The Cupin 2 conserved barrel domain-containing protein from Candidatus Woesebacteria poses a problem of mixed chemistry. At this site, β-strands carry aliphatic and aromatic side chains alongside acidic ones, with a lysine-rich N-terminal segment nearby. A binder has to displace water from the nonpolar surface without stranding the charges around it.

Target sequence: MKKTMKNRLITKEDIWPWSDSLDARVVAPESHKILLENEYVRVIEVTIKPGTKEPAHTHRWPSVMIVDVPTNLRYYDENNKAIEIVGRYKTKIEWIDPEKLHAVENLDNKREYHAIRIELKTVLT

Starting design, a helical minibinder of 86 residues: MSDEEEIEEIFEFAEKIAEKDPRIAGIAVAFILMLGFGPYGKKLQKLMEKSVDDPEFFEVFVKALEEHGDNPKKVLEVLKRYEESQ

Co-folded model of the target and the binder:
Amino acid sequence: MKKTMKNRLITKEDIWPWSDSLDARVVAPESHKILLENEYVRVIEVTIKPGTKEPAHTHRWPSVMIVDVPTNLRYYDENNKAIEIVGRYKTKIEWIDPEKLHAVENLDNKREYHAIRIELKTVLT
Amino acid sequence: MSDEEEIEEIFEFAEKIAEKDPRIAGIAVAFILMLGFGPYGKKLQKLMEKSVDDPEFFEVFVKALEEHGDNPKKVLEVLKRYEESQ
């Protein structure tokens, strides 16, 4: 793939103002379970229990997200204000750019939100 | 093949595996991304696609992930050997 996932990577020269201490793995471990991690990728199982809101966190790397149990979600920005993200999570599988500080609430009273997030740190050339 | 076509192929492939087990789909996609869609990545993807509709082959694929889940080239070799033996 000549213009592959590499063109979607954030380089070292890109500005990312968020501390590593705000990474999803660090601040939201109850909703983010690591299935595989190496220098190239991190695969995360994402779960959000019915009626719960995750702690605010970031995702530094671009990713492919596979949503197998979608639920009614509410997003909160870095100021903890509810926001509407148009078109996001409407499909089962999508590419997601790095996400600044945010939180997600599962508004469903019965179903647990479930997804697999494949974060791409770098690619072989 | 265009970037859009390659991305669509990854998503179609991942959707098929995710119907069986989303965790396996995630690892499979991770392997393709790690190999960067070069000749090894494309071959691995085709073998994994072939295994989705063949229960015996799919079991070989799952076992290979359990044994070699951090090494996509070893998983590729296991799947190649199985296919060659058929």

All structures here are computed, and every statement about binding is a prediction drawn from a modelled interface rather than a measurement. Each variant is compared with the parent sequence, the best design up to that point, and its mutations are carried forward only where stated.

## Variant 1: p.Ile27Gln

Ile27, in the binder's second helix, lies at the edge of contact with target Leu35, Leu36 and Val43. With glutamine in its place, predicted binding is much weaker.

The model finds no reliable placement for this variant, so there are no new contacts to inspect. A plausible cause is that an amide gives up water beside these aliphatic side chains and receives no hydrogen bonds in return.

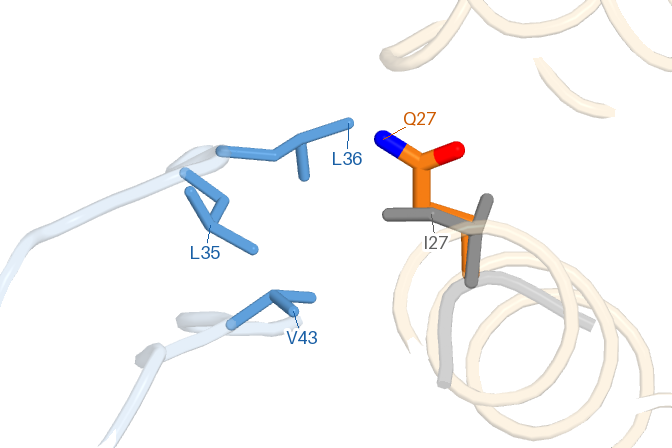
The p.Ile27Gln site, with the old side chain in gray, the new one in orange, and target Leu35, Leu36 and Val43 in blue. The close-ups each come from a single predicted structure, whose polar contacts are dashed; the text goes by what most predictions agree on, which may be fewer bonds.

## Variant 2: p.Pro22Ile

Binder Pro22, early in helix 2, rests against target Asp68 and His114. Predicted affinity rises with isoleucine, and the mutation joins the parent sequence.

Ile22 keeps the contact with target Asp68 and exchanges His114 for Ile66 and Ile116. The branched hydrocarbon probably covers these nonpolar strand residues better than the compact proline ring can. Elsewhere, binder Phe11 meets target Trp95 and binder Asp70 forms a hydrogen bond to target Asn38. Binder Arg23 loses its packing against target Glu45 but retains the salt bridge.

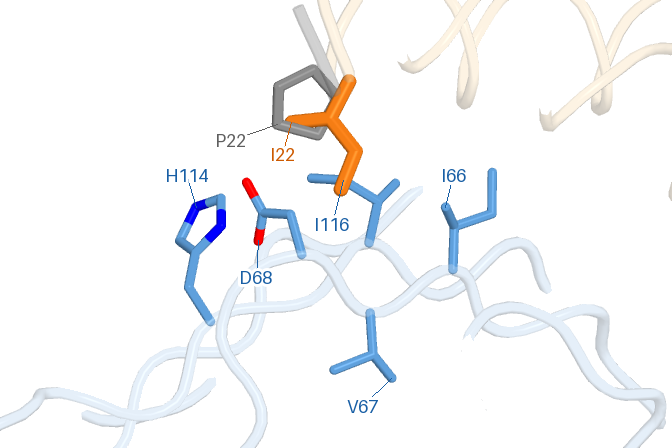
The p.Pro22Ile mutation beside target Ile66, Asp68, His114 and Ile116.

## Variant 3: p.Gly26Ala

One helical turn later, binder Gly26 skims target Val43, Ile66, Ile116 and Ile118. Adding a methyl group makes the modelled interaction weaker.

Ala26 does press against target Ile116 and Ile118, while the hydrogen bond to target Asn38 disappears. Glycine may let the helix lie closer to the sheet, in which case the methyl group acts as a wedge despite its added contacts.

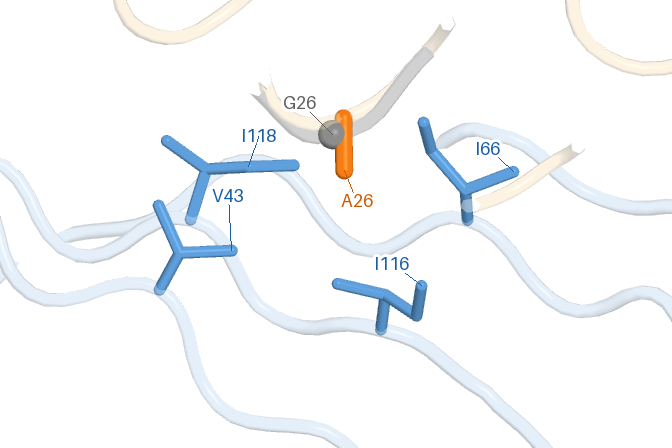
The p.Gly26Ala mutation among target Val43, Ile66, Ile116 and Ile118.

## Variant 4: p.Phe37Glu/p.Lys73Glu

Phe37, in a binder loop, leans on target Met5, whereas Lys73 in binder helix 5 has no lasting target contact. Turning both into glutamate leaves predicted binding about the same.

Glu37 only grazes target Lys2, and Glu73 finds no partner. The aromatic contact at binder position 37 appears dispensable, although the two mutations could offset each other.

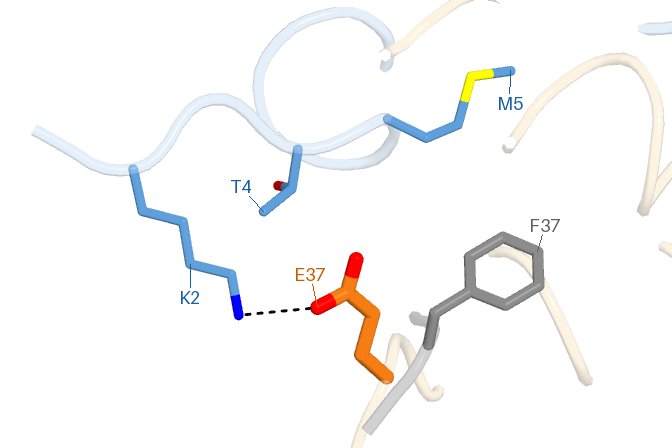
The p.Phe37Glu mutation with target Lys2, Thr4 and Met5.

## Variant 5: p.Met1Ile/p.Arg23Phe

The binder's terminal Met1 brushes target Lys2 and Lys3. Its Arg23, in helix 2, lies against target Leu35 and forms a salt bridge with Glu45. Predicted affinity falls sharply when both are replaced.

Ile1 has no steady contact, while Phe23 meets target Leu35, Glu45 and Ile116. The likelier culprit is the ring, which crowds a carboxylate without balancing its charge, but the pair does not isolate it.

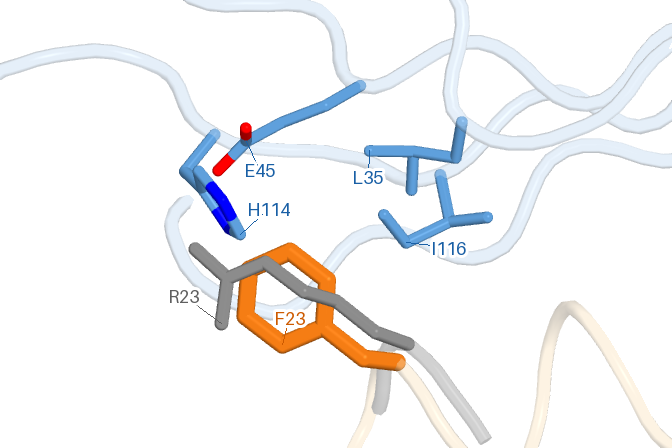
The p.Arg23Phe mutation near target Leu35, Glu45, His114 and Ile116.

## Variant 6: p.Ile22Ser/p.Arg23Lys

In the parent sequence, Ile22 covers target Ile66, Asp68 and Ile116, and neighbouring Arg23 engages target Leu35 and Glu45. The double mutant is less likely to bind, by the model.

Lys23 preserves both arginine contacts, including the salt bridge. Ser22 hydrogen-bonds to target Asp68 but leaves the two isoleucines. This suggests that the polar bond does not repay the lost nonpolar burial, though lysine may share the blame.

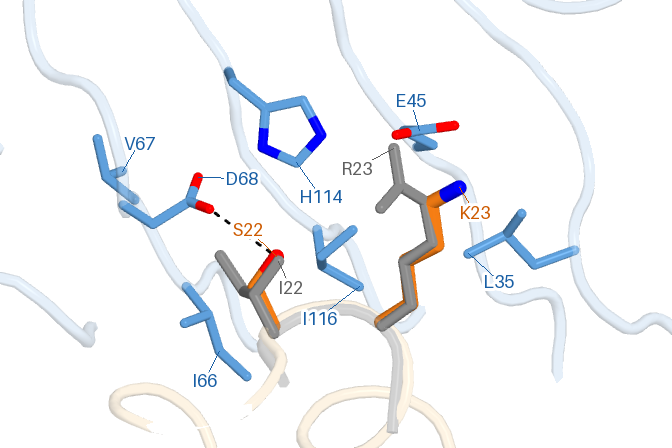
The p.Ile22Ser/p.Arg23Lys pair with target Leu35, Glu45, Ile66, Asp68 and Ile116.

## Variant 7: p.Ile7Phe

Ile7, in binder helix 1, sits against target Arg8. Phenylalanine makes little difference to predicted affinity.

The ring touches target Met5 and Trp95 as well as Arg8, but binder Phe11 loses its own contact with Trp95. The mutation may redistribute packing without adding much overall.

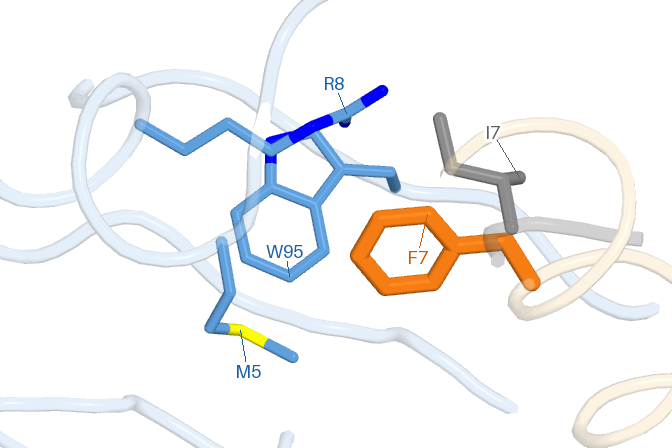
The p.Ile7Phe mutation beside target Met5, Arg8 and Trp95.

## Variant 8: p.Ala18Leu/p.Ala25Val

Binder Ala18 in helix 1 and Ala25 in helix 2 each make marginal contact with target Ile66. Predicted binding is weaker when both are enlarged.

Leu18 reaches target Thr91, Val25 still only grazes Ile66, and binder Val29 comes away from target Val64. The extra bulk may disturb how the two helices sit together, but neither mutation can be singled out.

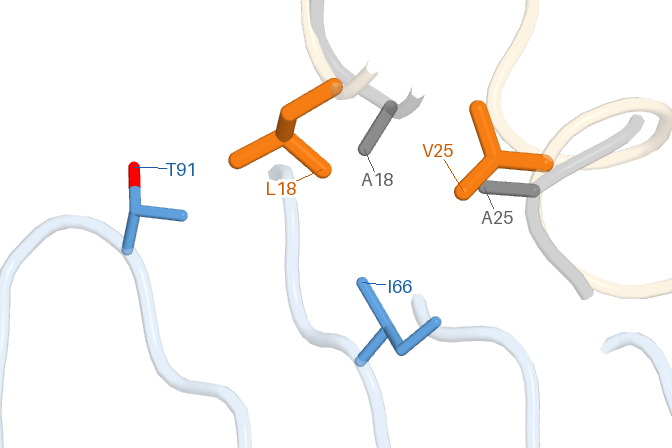
The p.Ala18Leu/p.Ala25Val pair with target Ile66 and Thr91.

## Variant 9: p.Ala30Met

Ala30, further along binder helix 2, sets its methyl group against target Val41. By the model, the methionine variant is far less likely to bind.

No dependable bound arrangement emerges. Since methionine is also nonpolar, size is the probable difficulty, with too little room between helix and sheet for a long side chain.

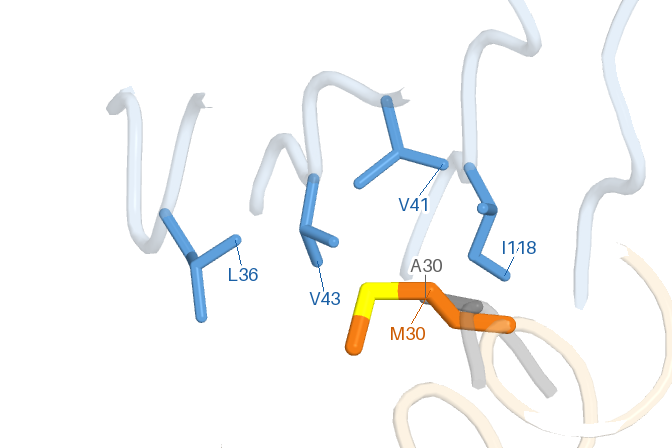
The p.Ala30Met mutation among target Leu36, Val41, Val43 and Ile118.

## Variant 10: p.Ala25Leu

Here binder Ala25, just within reach of target Ile66, changes alone. The modelled interaction gets much weaker.

The binder cannot be placed on the target with confidence. One reading is that alanine occupies a tight space, perhaps bounded by the binder's own helices, so its sparse target contact does not signal room to grow.

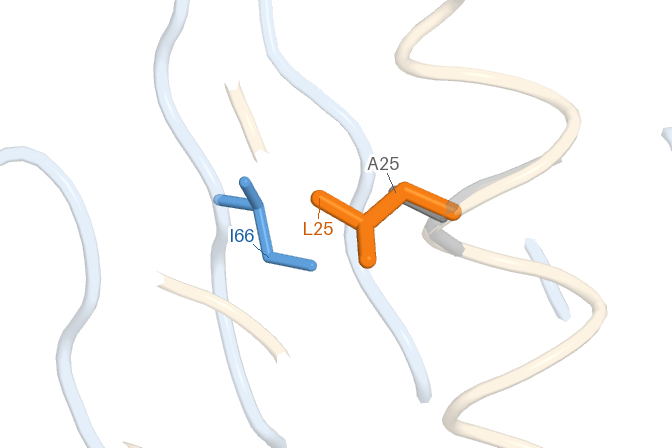
The p.Ala25Leu mutation next to target Ile66.

## Variant 11: p.Glu6Arg/p.Arg23Asp

Glu6 in binder helix 1 lightly touches target Lys3, Thr4 and Met5, while binder Arg23 rests on target Leu35 and pairs with Glu45. With both charges reversed, predicted affinity falls steeply.

Arg6 makes no persistent contact, and Asp23 puts a negative charge close to target Glu45. Repulsion in place of a salt bridge is a reasonable explanation, although position 6 may contribute.

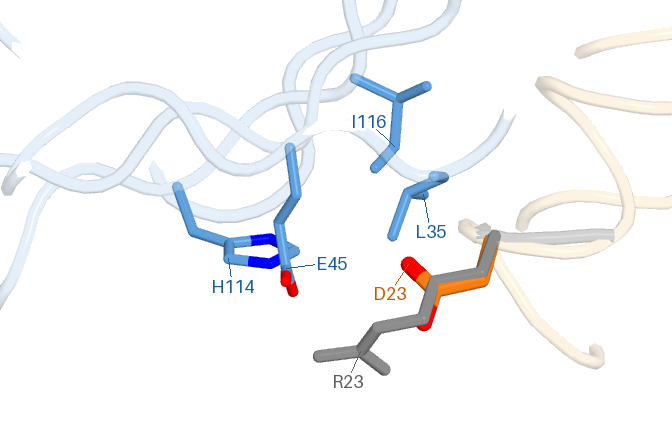
The p.Arg23Asp mutation near target Leu35, Glu45, His114 and Ile116.

## Variant 12: p.Ile17Leu/p.Leu33Phe

Ile17 in binder helix 1 has no steady target contact, and Leu33 in binder helix 2 touches target Leu120. Predicted binding is stronger with the pair, and both mutations enter the parent sequence.

Phe33 keeps target Leu120 and adds Met5, Val64 and Trp95, linking the target's N-terminal helix with its strands. Binder Glu4 gains contact with target Lys2, while binder Asp3 leaves target Lys3. Leu17 stays out of the interface, so a better-filled hydrophobic recess at position 33 is the likelier cause, but an effect of Leu17 on the fold cannot be excluded.

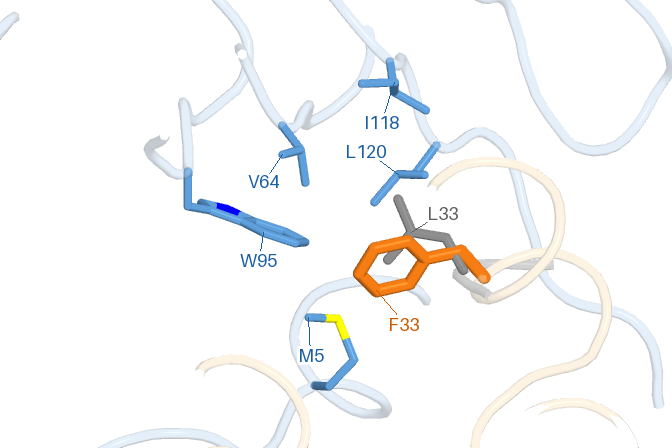
The p.Leu33Phe mutation among target Met5, Val64, Trp95, Ile118 and Leu120.

## Variant 13: p.Leu35Phe/p.Lys73Glu

The binder's own Leu35, late in helix 2, grazes target Leu124, and its Lys73 has no regular partner on the target. The modelled interaction is essentially unchanged by the two mutations.

Neither new side chain holds a target contact. Binder Leu65 picks up target Leu36, while binder Asp3, Glu4 and Phe37 lose interactions with the target's N-terminal segment. These shifts seem either minor or mutually compensating.

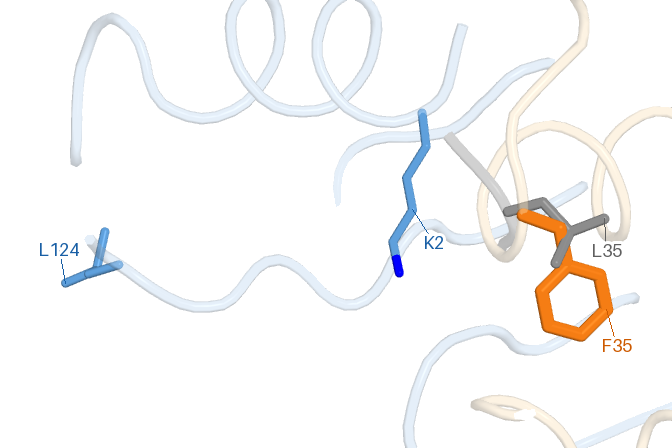
The binder's p.Leu35Phe mutation with target Lys2 and Leu124.

## Variant 14: p.Ile7Phe

In the parent sequence that now carries Phe33, binder Ile7 lies against target Met5. Predicted affinity holds roughly level with phenylalanine.

Phe7 retains target Met5 and adds Trp95, with no contact changes elsewhere. The contacts do not explain why this brings no benefit, but isoleucine appears sufficient in both backgrounds.

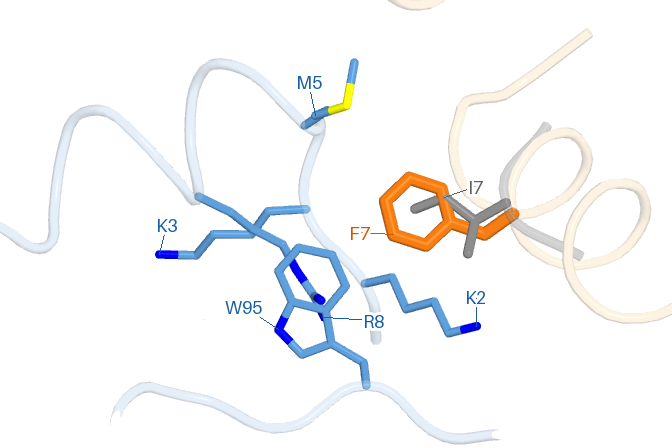
The p.Ile7Phe mutation with target Lys2, Lys3, Met5, Arg8 and Trp95.

## Variant 15: p.Ala25Leu

Binder Ala25 still only brushes target Ile66 in the current parent sequence. With leucine there, predicted binding is far weaker.

This time there are contacts to read: Leu25 presses on target Ile66, but binder Ile27 loses target Leu36 and Val43. Bulk on one side of helix 2 may shift it enough to unseat the other side.

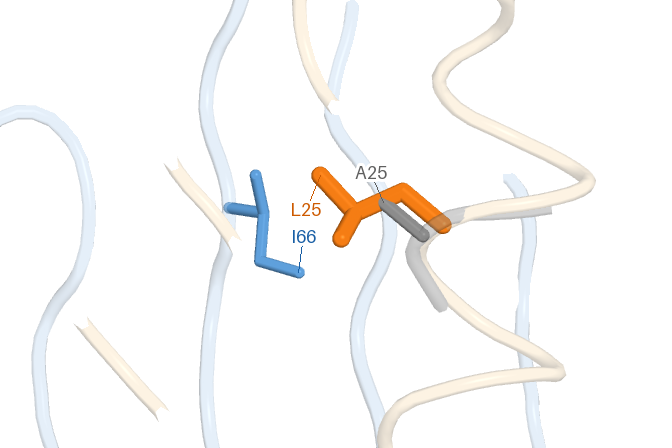
The p.Ala25Leu mutation and target Ile66.

## Variant 16: p.Ala25Tyr

Tyrosine replaces the same binder alanine at the fringe of target Ile66. Predicted affinity falls by a wide margin.

Tyr25 finds no stable target contact. Binder Val29 and Ala30 gain target Ile66 and Ile118 respectively, yet binder Ile27 again loses Leu36 and Val43. Crowding that displaces the helix would fit the valine, leucine and tyrosine variants alike.

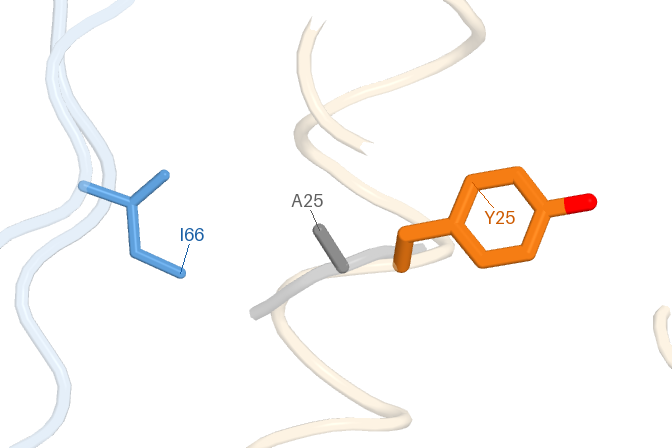
The p.Ala25Tyr mutation and target Ile66.

## Variant 17: p.Leu35Phe

Binder Leu35, in glancing contact with target Leu124, now changes by itself. The variant is about as likely to bind as the parent sequence, by the model.

Phe35 merely brushes target Lys2, as expected of a peripheral position. Several contacts shift elsewhere, and the salt bridge from binder Arg23 to target Glu45 is lost, so that bond may be compensable while arginine itself remains.

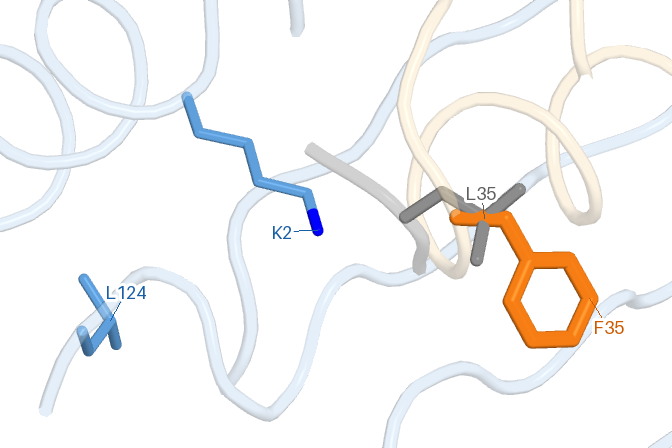
The binder's p.Leu35Phe mutation near target Lys2 and Leu124.

## The resulting design

The best design overall is variant 12, which carries p.Ile17Leu/p.Pro22Ile/p.Leu33Phe relative to the start. Its predicted binding is stronger than that of the starting design, and its interface is modelled with confidence.

Final sequence: MSDEEEIEEIFEFAEKLAEKDIRIAGIAVAFIFMLGFGPYGKKLQKLMEKSVDDPEFFEVFVKALEEHGDNPKKVLEVLKRYEESQ

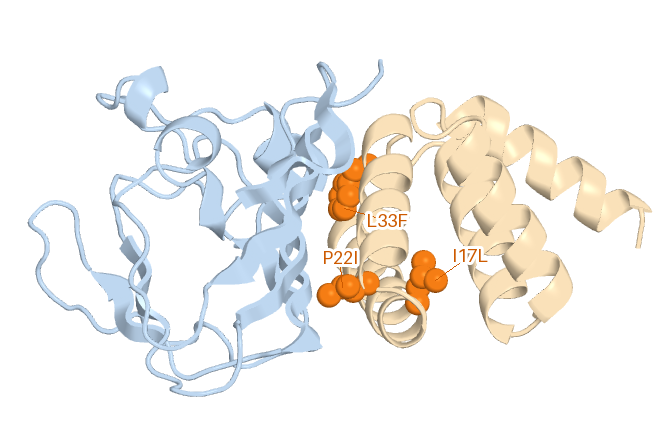
The final complex, with the target in pale blue, the binder in pale orange and the side chains that differ from the start as orange spheres.

## What the predictions favor

The predictions favor a closely seated helix 2 that lays nonpolar side chains across the target's strands. Binder Ile22 covers target Ile66 and Ile116, binder Ile27 meets Leu36 and Val43, and binder Phe33, introduced together with Leu17, spans Met5, Val64, Trp95 and Leu120. Binder Phe11, Val29 and Met34 extend this surface, although no variant tests them. Opposite target Glu45, the preferred residue is arginine at binder position 23, with the caveat that every replacement comes with a second mutation.

Small residues appear as important as large ones: the model prefers the binder's Ala25, Gly26 and Ala30 to every larger residue tried. Added aromatic bulk at binder positions 7 and 35 brings no predicted gain. The changes to avoid, by these predictions, are polar side chains at binder positions 22 and 27, an acidic or aromatic one at 23, and extra volume at 25, 26 or 30.